A tryptophan on a β-strand of RhoL, an arthropod Ras-like GTP-binding protein, lay midway along the site addressed by a 65-residue helical minibinder. Nothing here was measured: both the structures and the effects on binding were computational predictions.

Target sequence: MVKDKVEITNKLPLKITAVGDGMVGKTCLLITYTTQRFPTEYVPTVFDNYATSMTVDGQEYDTTLWDTAGQEDYERLRPLTYPNTDCFLLCFSVGTRASYDNIYSKWYPELKQFCPNVPIIIVATKIDLRETNEDALMPADGKKMKKKIKAFKYMECSALKVEGLSEIFTEAVRACIKHPRKKHRGCPII

Starting binder: QTREEIEEELIEKLYRMLKKHYLARRRWERIQEGILTEENARYYKRLSEAETDRQFEERVRRYRQ

Computed backbone of the complex, before any changes:
């Protein structure tokens, strides 16, 4: 495939890391964006990354999208994925209030502890569930959480419908550029 | 395969992913600083990836001893 052959050019490498509770659809979000197709099989993911070349505001970037396990079993390993992250996508499912509540009670504190200056985009996933779930979280809920943790942006998507995905990754790159990491004393290699 | 063995394999996978990204960023920085050309960076990318694979294989070998 053409995208398997990545040339080294004047493209800034960026790292965008997806975090959030298990089963909020982080893996589906990343796969659907990179392949433009919703996966037909369950793909259990612990940790993986996906390379993609992106053009944002007239500039090209070599972006790597990092997938993390949200399950409690991998809680000790998960912070090992955080070094050199340029932007976090902090995901919750609109169909699962606990995943929304955990943004403030679990994920934001963890990200601030390990990566205090990295921008966060809150991503509401599975917004298609609003059609059949009257208790689903609404945009106002996400905007409230954005203010609460001072996130860079709040965004919504449905991987199932392939809606809202490109916008999220475009804004993630913009966040990386607006809030660049300091390069000296960057995350050490372990 | 035990849980500990699975976790060690995950840690080694994470090490390779982290090193690959770190080195890519360093090559880009050296190009911006005028220290590397893009052609030389492609050469060093191939070398560093082969070295990382070898380091991983050596760690697995030592771990199983």
């Amino acid at each position: 495939m053409v995208k398997d052959k990545v040339e080294i050019t004047n493209k800034l490498p960026l790292k965008i890391t997806a975090v959030g509770d298990g089963m909020v659809g982080k893996t589906c979000l990343l796969i659907t964006y990179t392949t433009q197709r919703f996966p037909t099989e369950y793909v259990p993911t612990v940790f993986d990354n996906y390379a993609t070349s992106m053009t944002v505001d007239g500039q090209e970037y070599d972006t790597t999208l990092w997938d993390t396990a949200g399950q409690e079993d991998y809680e000790r390993l998960r912070p090992l994925t955080y070094p050199n992250t340029d932007c976090f996508l902090l995901c919750f499912s609109v169909g699962t209030r606990a995943s929304y509540d955990n943004i403030y009670s679990k994920w934001y504190p963890e990200l601030k502890q390990f990566c205090p200056n990295v921008p966060i985009i809150i991503v509401a996933t599975k917004i298609d569930l609003r059609e059949t779930n009257e208790d689903a979280l609404m945009p106002a809920d996400g905007k409230k959480m954005k203010k609460k943790i001072k996130a860079f942006k709040y965004m919504e998507c449905s991987a199932l419908k392939v809606e809202g995905l490109s916008e999220i990754f475009t804004e993630a790159v913009r966040a990386c550029i607006k809030h660049p990491r300091k390069k000296h004393r960057g995350c050490p290699i372990i | 395969q035990t849980r500990e063995e699975i976790e060690e394999e995950l840690i080694e996978k994470l090490y390779r992913m982290l090193k690959k990204h770190y080195l890519a960023r360093r090559r880009w920085e050296r190009i911006q600083e005028g220290i590397l050309t893009e052609e030389n960076a492609r050469y060093y990318k191939r070398l560093s990836e082969a070295e990382t694979d070898r380091q991983f294989e050596e760690r697995v070998r030592r771990y199983r001893q």

The binder's first helix ran across that tryptophan, Trp66, touching it with Met17 and Leu18. Toward one end, binder Leu10, Ile11 and Leu14 covered a largely nonpolar patch around RhoL's Phe47 and Leu77. Toward the other, binder His21, Arg25 and Trp28 followed the target from Lys15 back to Asn10. This design served as the first lead.

In round one, K19G+E29D made the modelled interaction far weaker, leaving no reliable pose. Binder Lys19 had made no lasting contact and Glu29 only grazed RhoL's Lys183, so lost contacts explained little. Glycine may have destabilized the first helix, and aspartate is also a poorer helix former than glutamate.

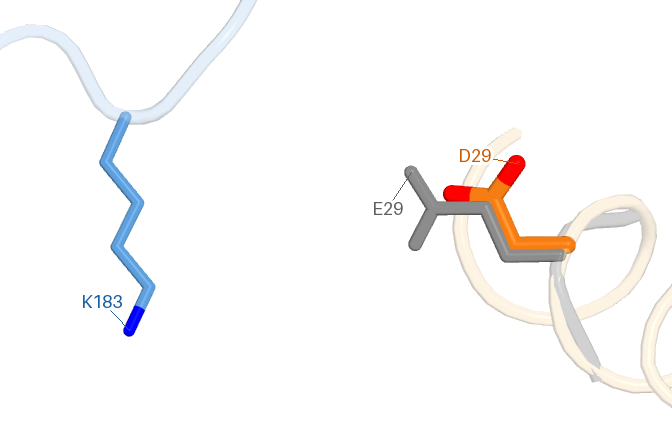
E29D beside target Lys183, with the old side chain gray, the new one orange and the target blue. Dashes in these pictures mark polar contacts in a single prediction; the text goes by what most predictions agree on, which may be fewer bonds.

L14K+E38S also underperformed badly in silico, and the binder could not be placed with confidence. Its Leu14 had nestled against RhoL's Phe47, Leu80 and Thr81, where a charged lysine would probably be costly to bury. The accompanying mutation replaced a glutamate that had hydrogen-bonded to the backbone of target Asn10.

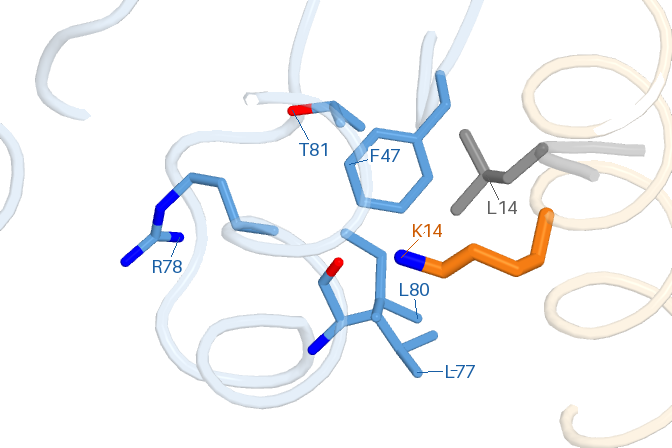
L14K, laid onto the earlier pose, near target Phe47, Leu77, Leu80 and Thr81.

Predicted affinity fell sharply with L10H+W28D, again without a dependable pose. Binder Leu10 had touched RhoL's Val46, Tyr74 and Leu77, while Trp28 had spread along the target from Asn10 to Pro13. A small, charged aspartate could hardly replace that broad ring, although the histidine may have contributed too.

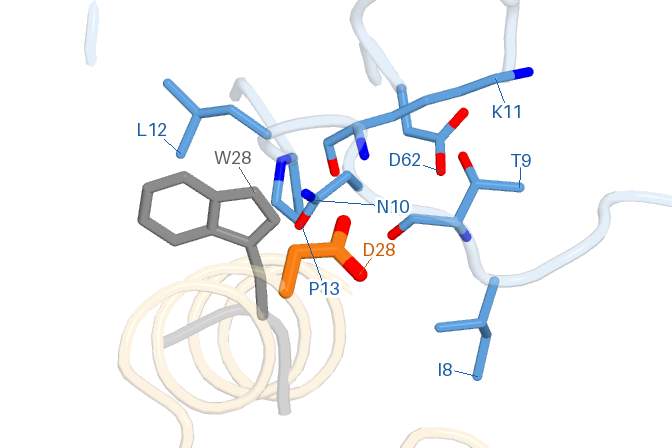
W28D, laid onto the earlier pose, beside target Asn10, Lys11, Leu12 and Pro13.

With K13N+E38Y, the modelled interaction became much weaker and the pose uncertain. Both original binder residues had hydrogen-bonded to RhoL's backbone, Lys13 at Phe47 and Glu38 at Asn10. Asparagine may have been too short to reach, and tyrosine brought bulk in place of a charge, but their effects could not be separated.

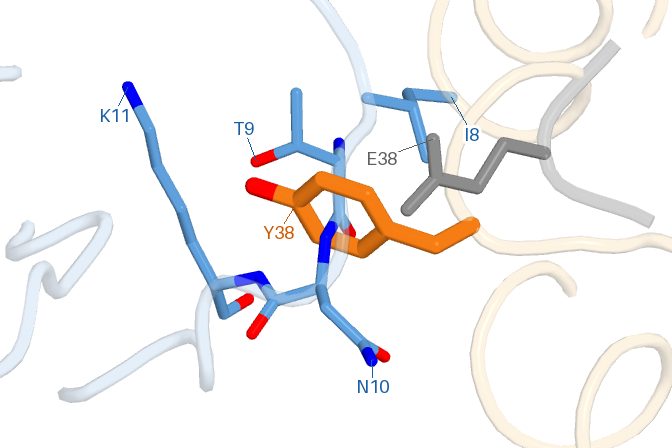
E38Y, laid onto the earlier pose, near target Ile8 through Lys11.

H21W+K45E outperformed the start in silico and became the current lead. Binder His21 had rested on RhoL's Pro13, Leu14 and Lys15; the larger tryptophan gave up Pro13 but reached Thr64, Trp66 and Asn84. Binder Lys45 had only brushed target Val6 and Ile8, and Glu45 made no stable contact. Elsewhere, binder Arg59 met target Pro83 and Tyr63 formed a backbone hydrogen bond with Arg76, while Glu38 lost its bond to Asn10. Either mutation could have driven the gain.

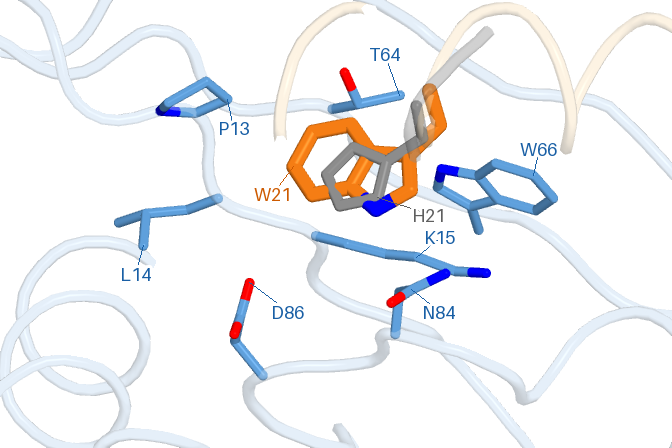
H21W among target Pro13, Leu14, Lys15, Thr64, Trp66 and Asn84.

Predicted affinity fell when L10M+R25K was made on this lead. Binder Met10 kept RhoL's Tyr74 and Leu77 but traded Val46 for Phe47 and Gln71. Binder Arg25 had hydrogen-bonded to the backbone of target Pro13 and formed a salt bridge with Asp86. Lysine kept neither, yet still sat near the like charge of target Arg181. This suggested that arginine's forked head, able to bond in several directions, mattered beyond its charge.

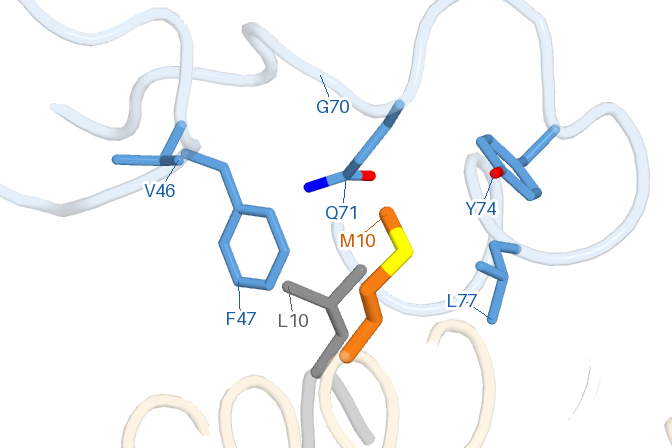
L10M near target Val46, Phe47, Gln71, Tyr74 and Leu77.

T2S+R42E left predicted affinity essentially unchanged and was not kept. Neither binder position held a lasting contact with RhoL before or after, consistent with even a charge reversal passing unnoticed.

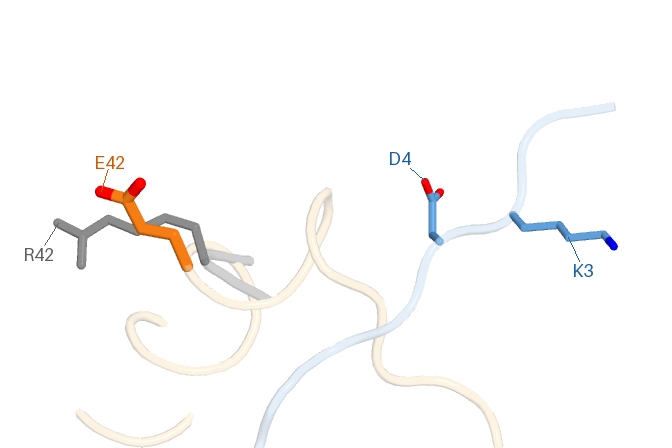
R42E with target Lys3 and Asp4.

The modelled interaction grew far weaker with E7P+Y63H. Binder Glu7 had leaned on RhoL's Leu77; proline lost that contact, as did binder Leu10 and Ile11. Since proline cannot donate a backbone hydrogen bond, it may have distorted this end of the helix. Binder His63 stayed against target Arg76 and touched Leu80, but also lacked the Leu77 contact that tyrosine had made.

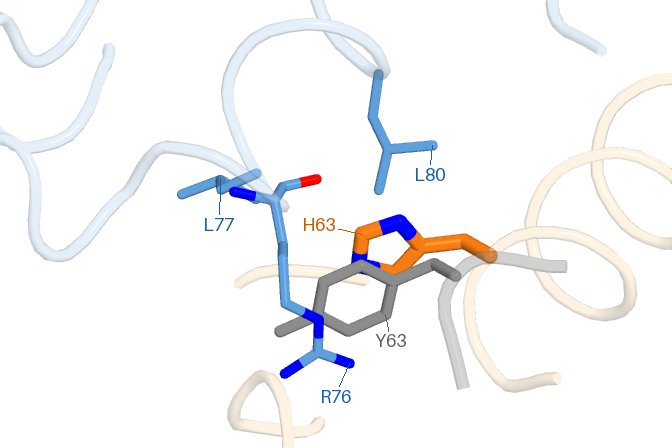
Y63H beside target Arg76, Leu77 and Leu80.

R3H+E29D underperformed the current lead in silico. Binder Arg3 and Glu29 had only skimmed RhoL's Asp73 and His184, respectively, and their replacements made no steady contact. Binder Arg25 also lost its hydrogen bond to the target's Pro13 backbone, perhaps reflecting a small shift of the helix.

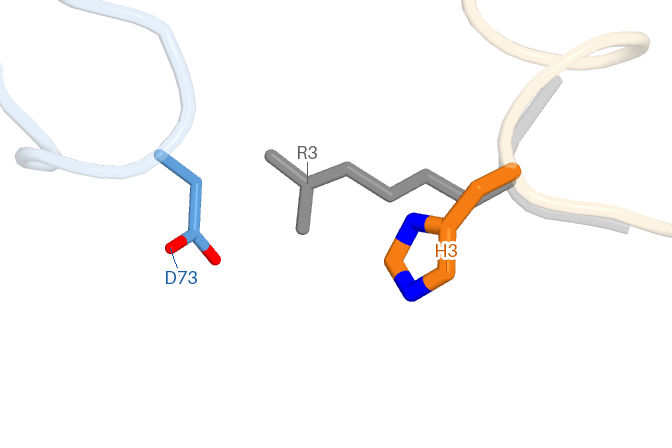
R3H near target Asp73.

L18F+R25F caused a steep fall in predicted affinity, and no convincing pose emerged. Binder Leu18 had fitted against RhoL's Trp66, where phenylalanine may have been too bulky. At binder position 25, phenylalanine could supply neither the salt bridge to target Asp86 nor the hydrogen bond to Pro13.

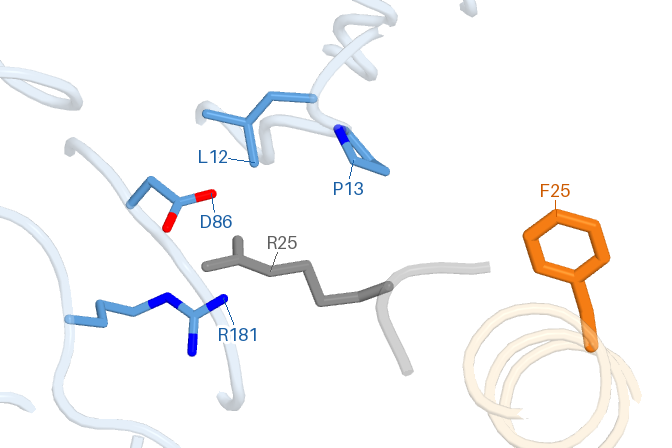
R25F, laid onto the earlier pose, near target Leu12, Pro13, Asp86 and Arg181.

W21H+R42E outperformed the current lead by a wide margin in silico and replaced it. The restored binder His21 let go of RhoL's Thr64, Trp66 and Asn84 and returned to Pro13. Binder Ala24 regained Pro13 too, and Trp28 packed against target Asn10 and hydrogen-bonded to its backbone. Glu42 merely grazed target Val6. The smaller ring may have let the helix settle closer, although the two mutations could have worked together. Tryptophan's wider reach had evidently not been needed to beat the start.

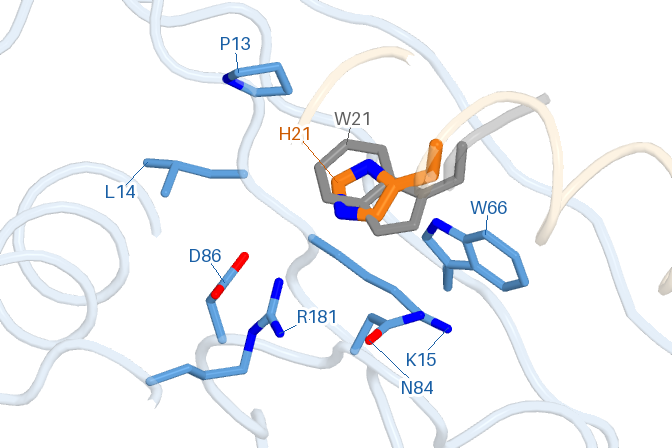
W21H beside target Pro13, Leu14, Lys15, Trp66 and Asn84.

The modelled interaction held steady with L10N+L14V, so the current lead stayed. Binder Asn10 lost RhoL's Val46 and Tyr74 but kept Leu77 and touched Phe47. Binder Val14 retained target Phe47 and Thr81 and added Leu80. Position 10 thus accepted a polar residue, at least when paired with a smaller, still nonpolar one at 14.

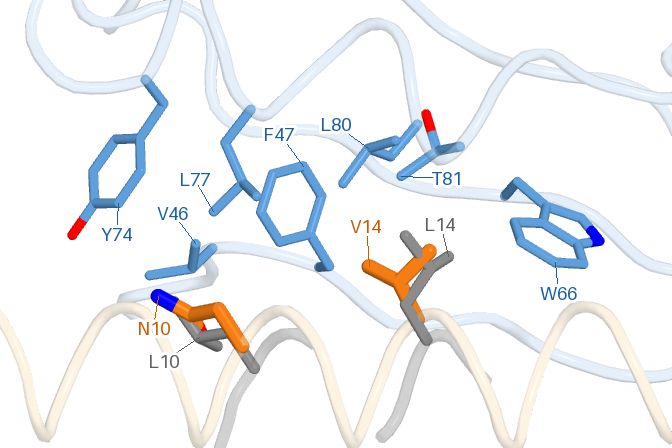
L10N and L14V near target Val46, Phe47, Tyr74, Leu77, Leu80 and Thr81.

R62F+Y63F performed on a par with the current lead in silico and was set aside. Binder Arg62 had scarcely reached RhoL's Ile190, whereas Phe62 rested on Ile189. Binder Phe63 left target Arg76 and Leu77, kept Leu80 and found Pro79, Phe114 and Ile189, while binder Glu7 gained a salt bridge to Arg76. The new contacts apparently just offset the old.

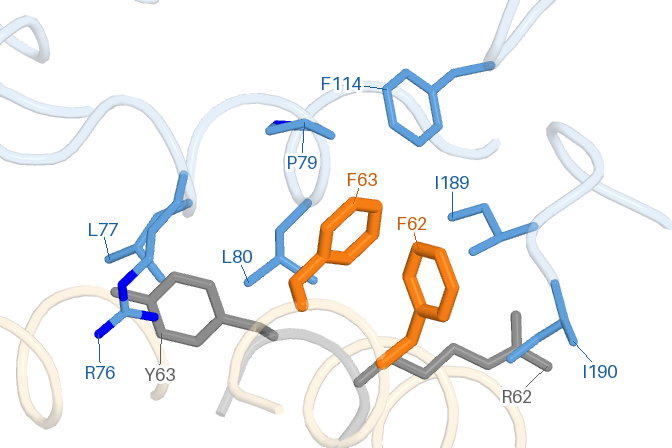
Y63F and R62F near target Arg76, Pro79, Leu80, Phe114 and Ile189.

Predicted affinity was likewise about level after Q55W+Y63L, which was not carried forward. Binder Gln55 had lightly touched RhoL's His184; tryptophan instead lay on Leu80 and Pro83, and binder Arg59 lost Pro83. Binder Leu63 gave up target Leu77 but preserved the Leu80 contact and the backbone hydrogen bond with Arg76, so an aromatic ring seemed dispensable there.

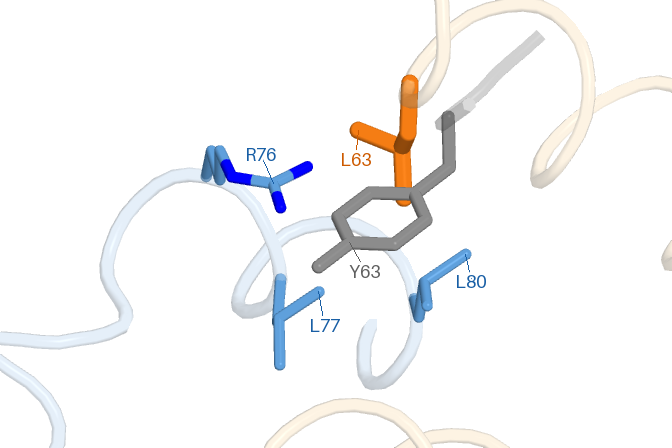
Y63L beside target Arg76, Leu77 and Leu80.

L14R+M17I made the modelled interaction much weaker. Binder Arg14 kept RhoL's Thr81 but left Phe47 for Trp66, and Ile17 lost the Asp48 contact that methionine had made. Binder Lys13 also lost its hydrogen bond to the Phe47 backbone, and Leu10 lost Val46. As with lysine earlier, a long, charged side chain at 14 probably suited this nonpolar patch poorly, though isoleucine may have shared the cost.

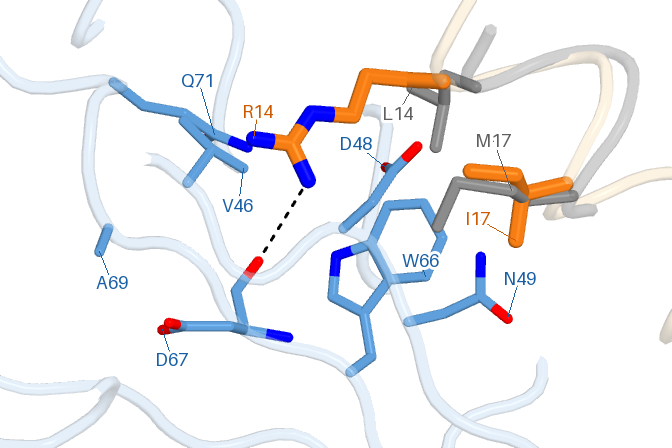
L14R and M17I near target Val46, Asp48, Asn49 and Trp66.

Predicted affinity fell with I6N+Y63E. Binder Ile6 had been only fleetingly in contact with RhoL's Tyr74, but Tyr63 had covered Arg76, Leu77 and Leu80. Neither replacement held on to the target. Despite the nearby arginine, glutamate formed no salt bridge, which suggested that this spot rewarded nonpolar packing more than an opposite charge.

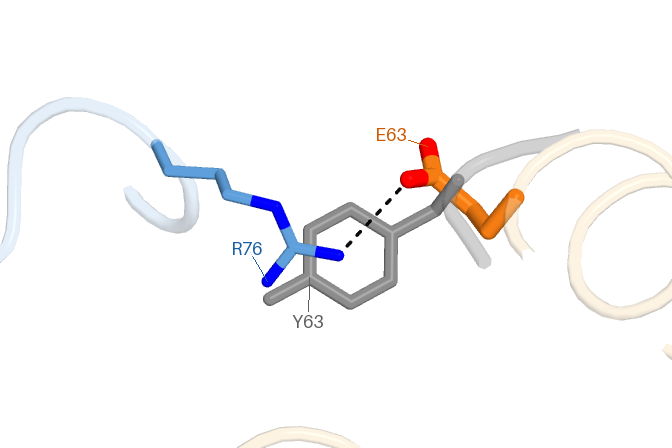
Y63E near target Arg76, with the old binder laid onto the new pose.

The best design overall was the lead from round eleven, which differed from the start only by R42E+K45E. It had a confidently modelled interface and far higher predicted affinity. Neither glutamate made a firm contact, so direct interactions did not explain the gain. Removing positive charge may have helped the binder accommodate RhoL's lysine-rich N-terminal stretch, whose Val6, Glu7 and Ile8 now met binder Arg27, Ile31, Leu36 and Ala41.

Final binder: QTREEIEEELIEKLYRMLKKHYLARRRWERIQEGILTEENAEYYERLSEAETDRQFEERVRRYRQ

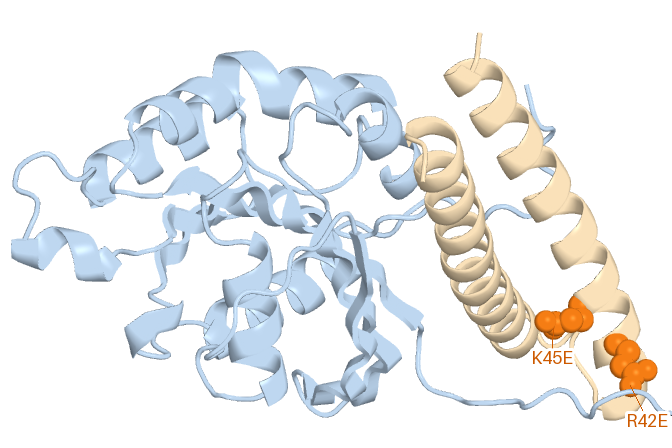
The whole final complex, with the target pale blue, the binder pale orange and the side chains that differ from the start as orange spheres.

Taken together, with the caution that every round changed a pair of residues, the predictions favored an intact first helix carrying most of the interface. Its nonpolar face had Ile11 on RhoL's Leu77, leucine or valine at 14 on Phe47 and Thr81, and Met17 and Leu18 on Trp66, with leucine or asparagine workable at 10. Binder Lys13 bonded to the target's Phe47 backbone and Asp48, and Arg25 to its Pro13 backbone and Asp86. A compact histidine at 21 and a broad tryptophan at 28 lay along the target stretch around Pro13. On the second helix, the predictions favored glutamates at 42 and 45 and a largely nonpolar residue at 63 against RhoL's Leu80. They disfavored designs with glycine or proline within the first helix, a positive charge at 14, replacements for Arg25, or an acidic residue at 28, 29 or 63.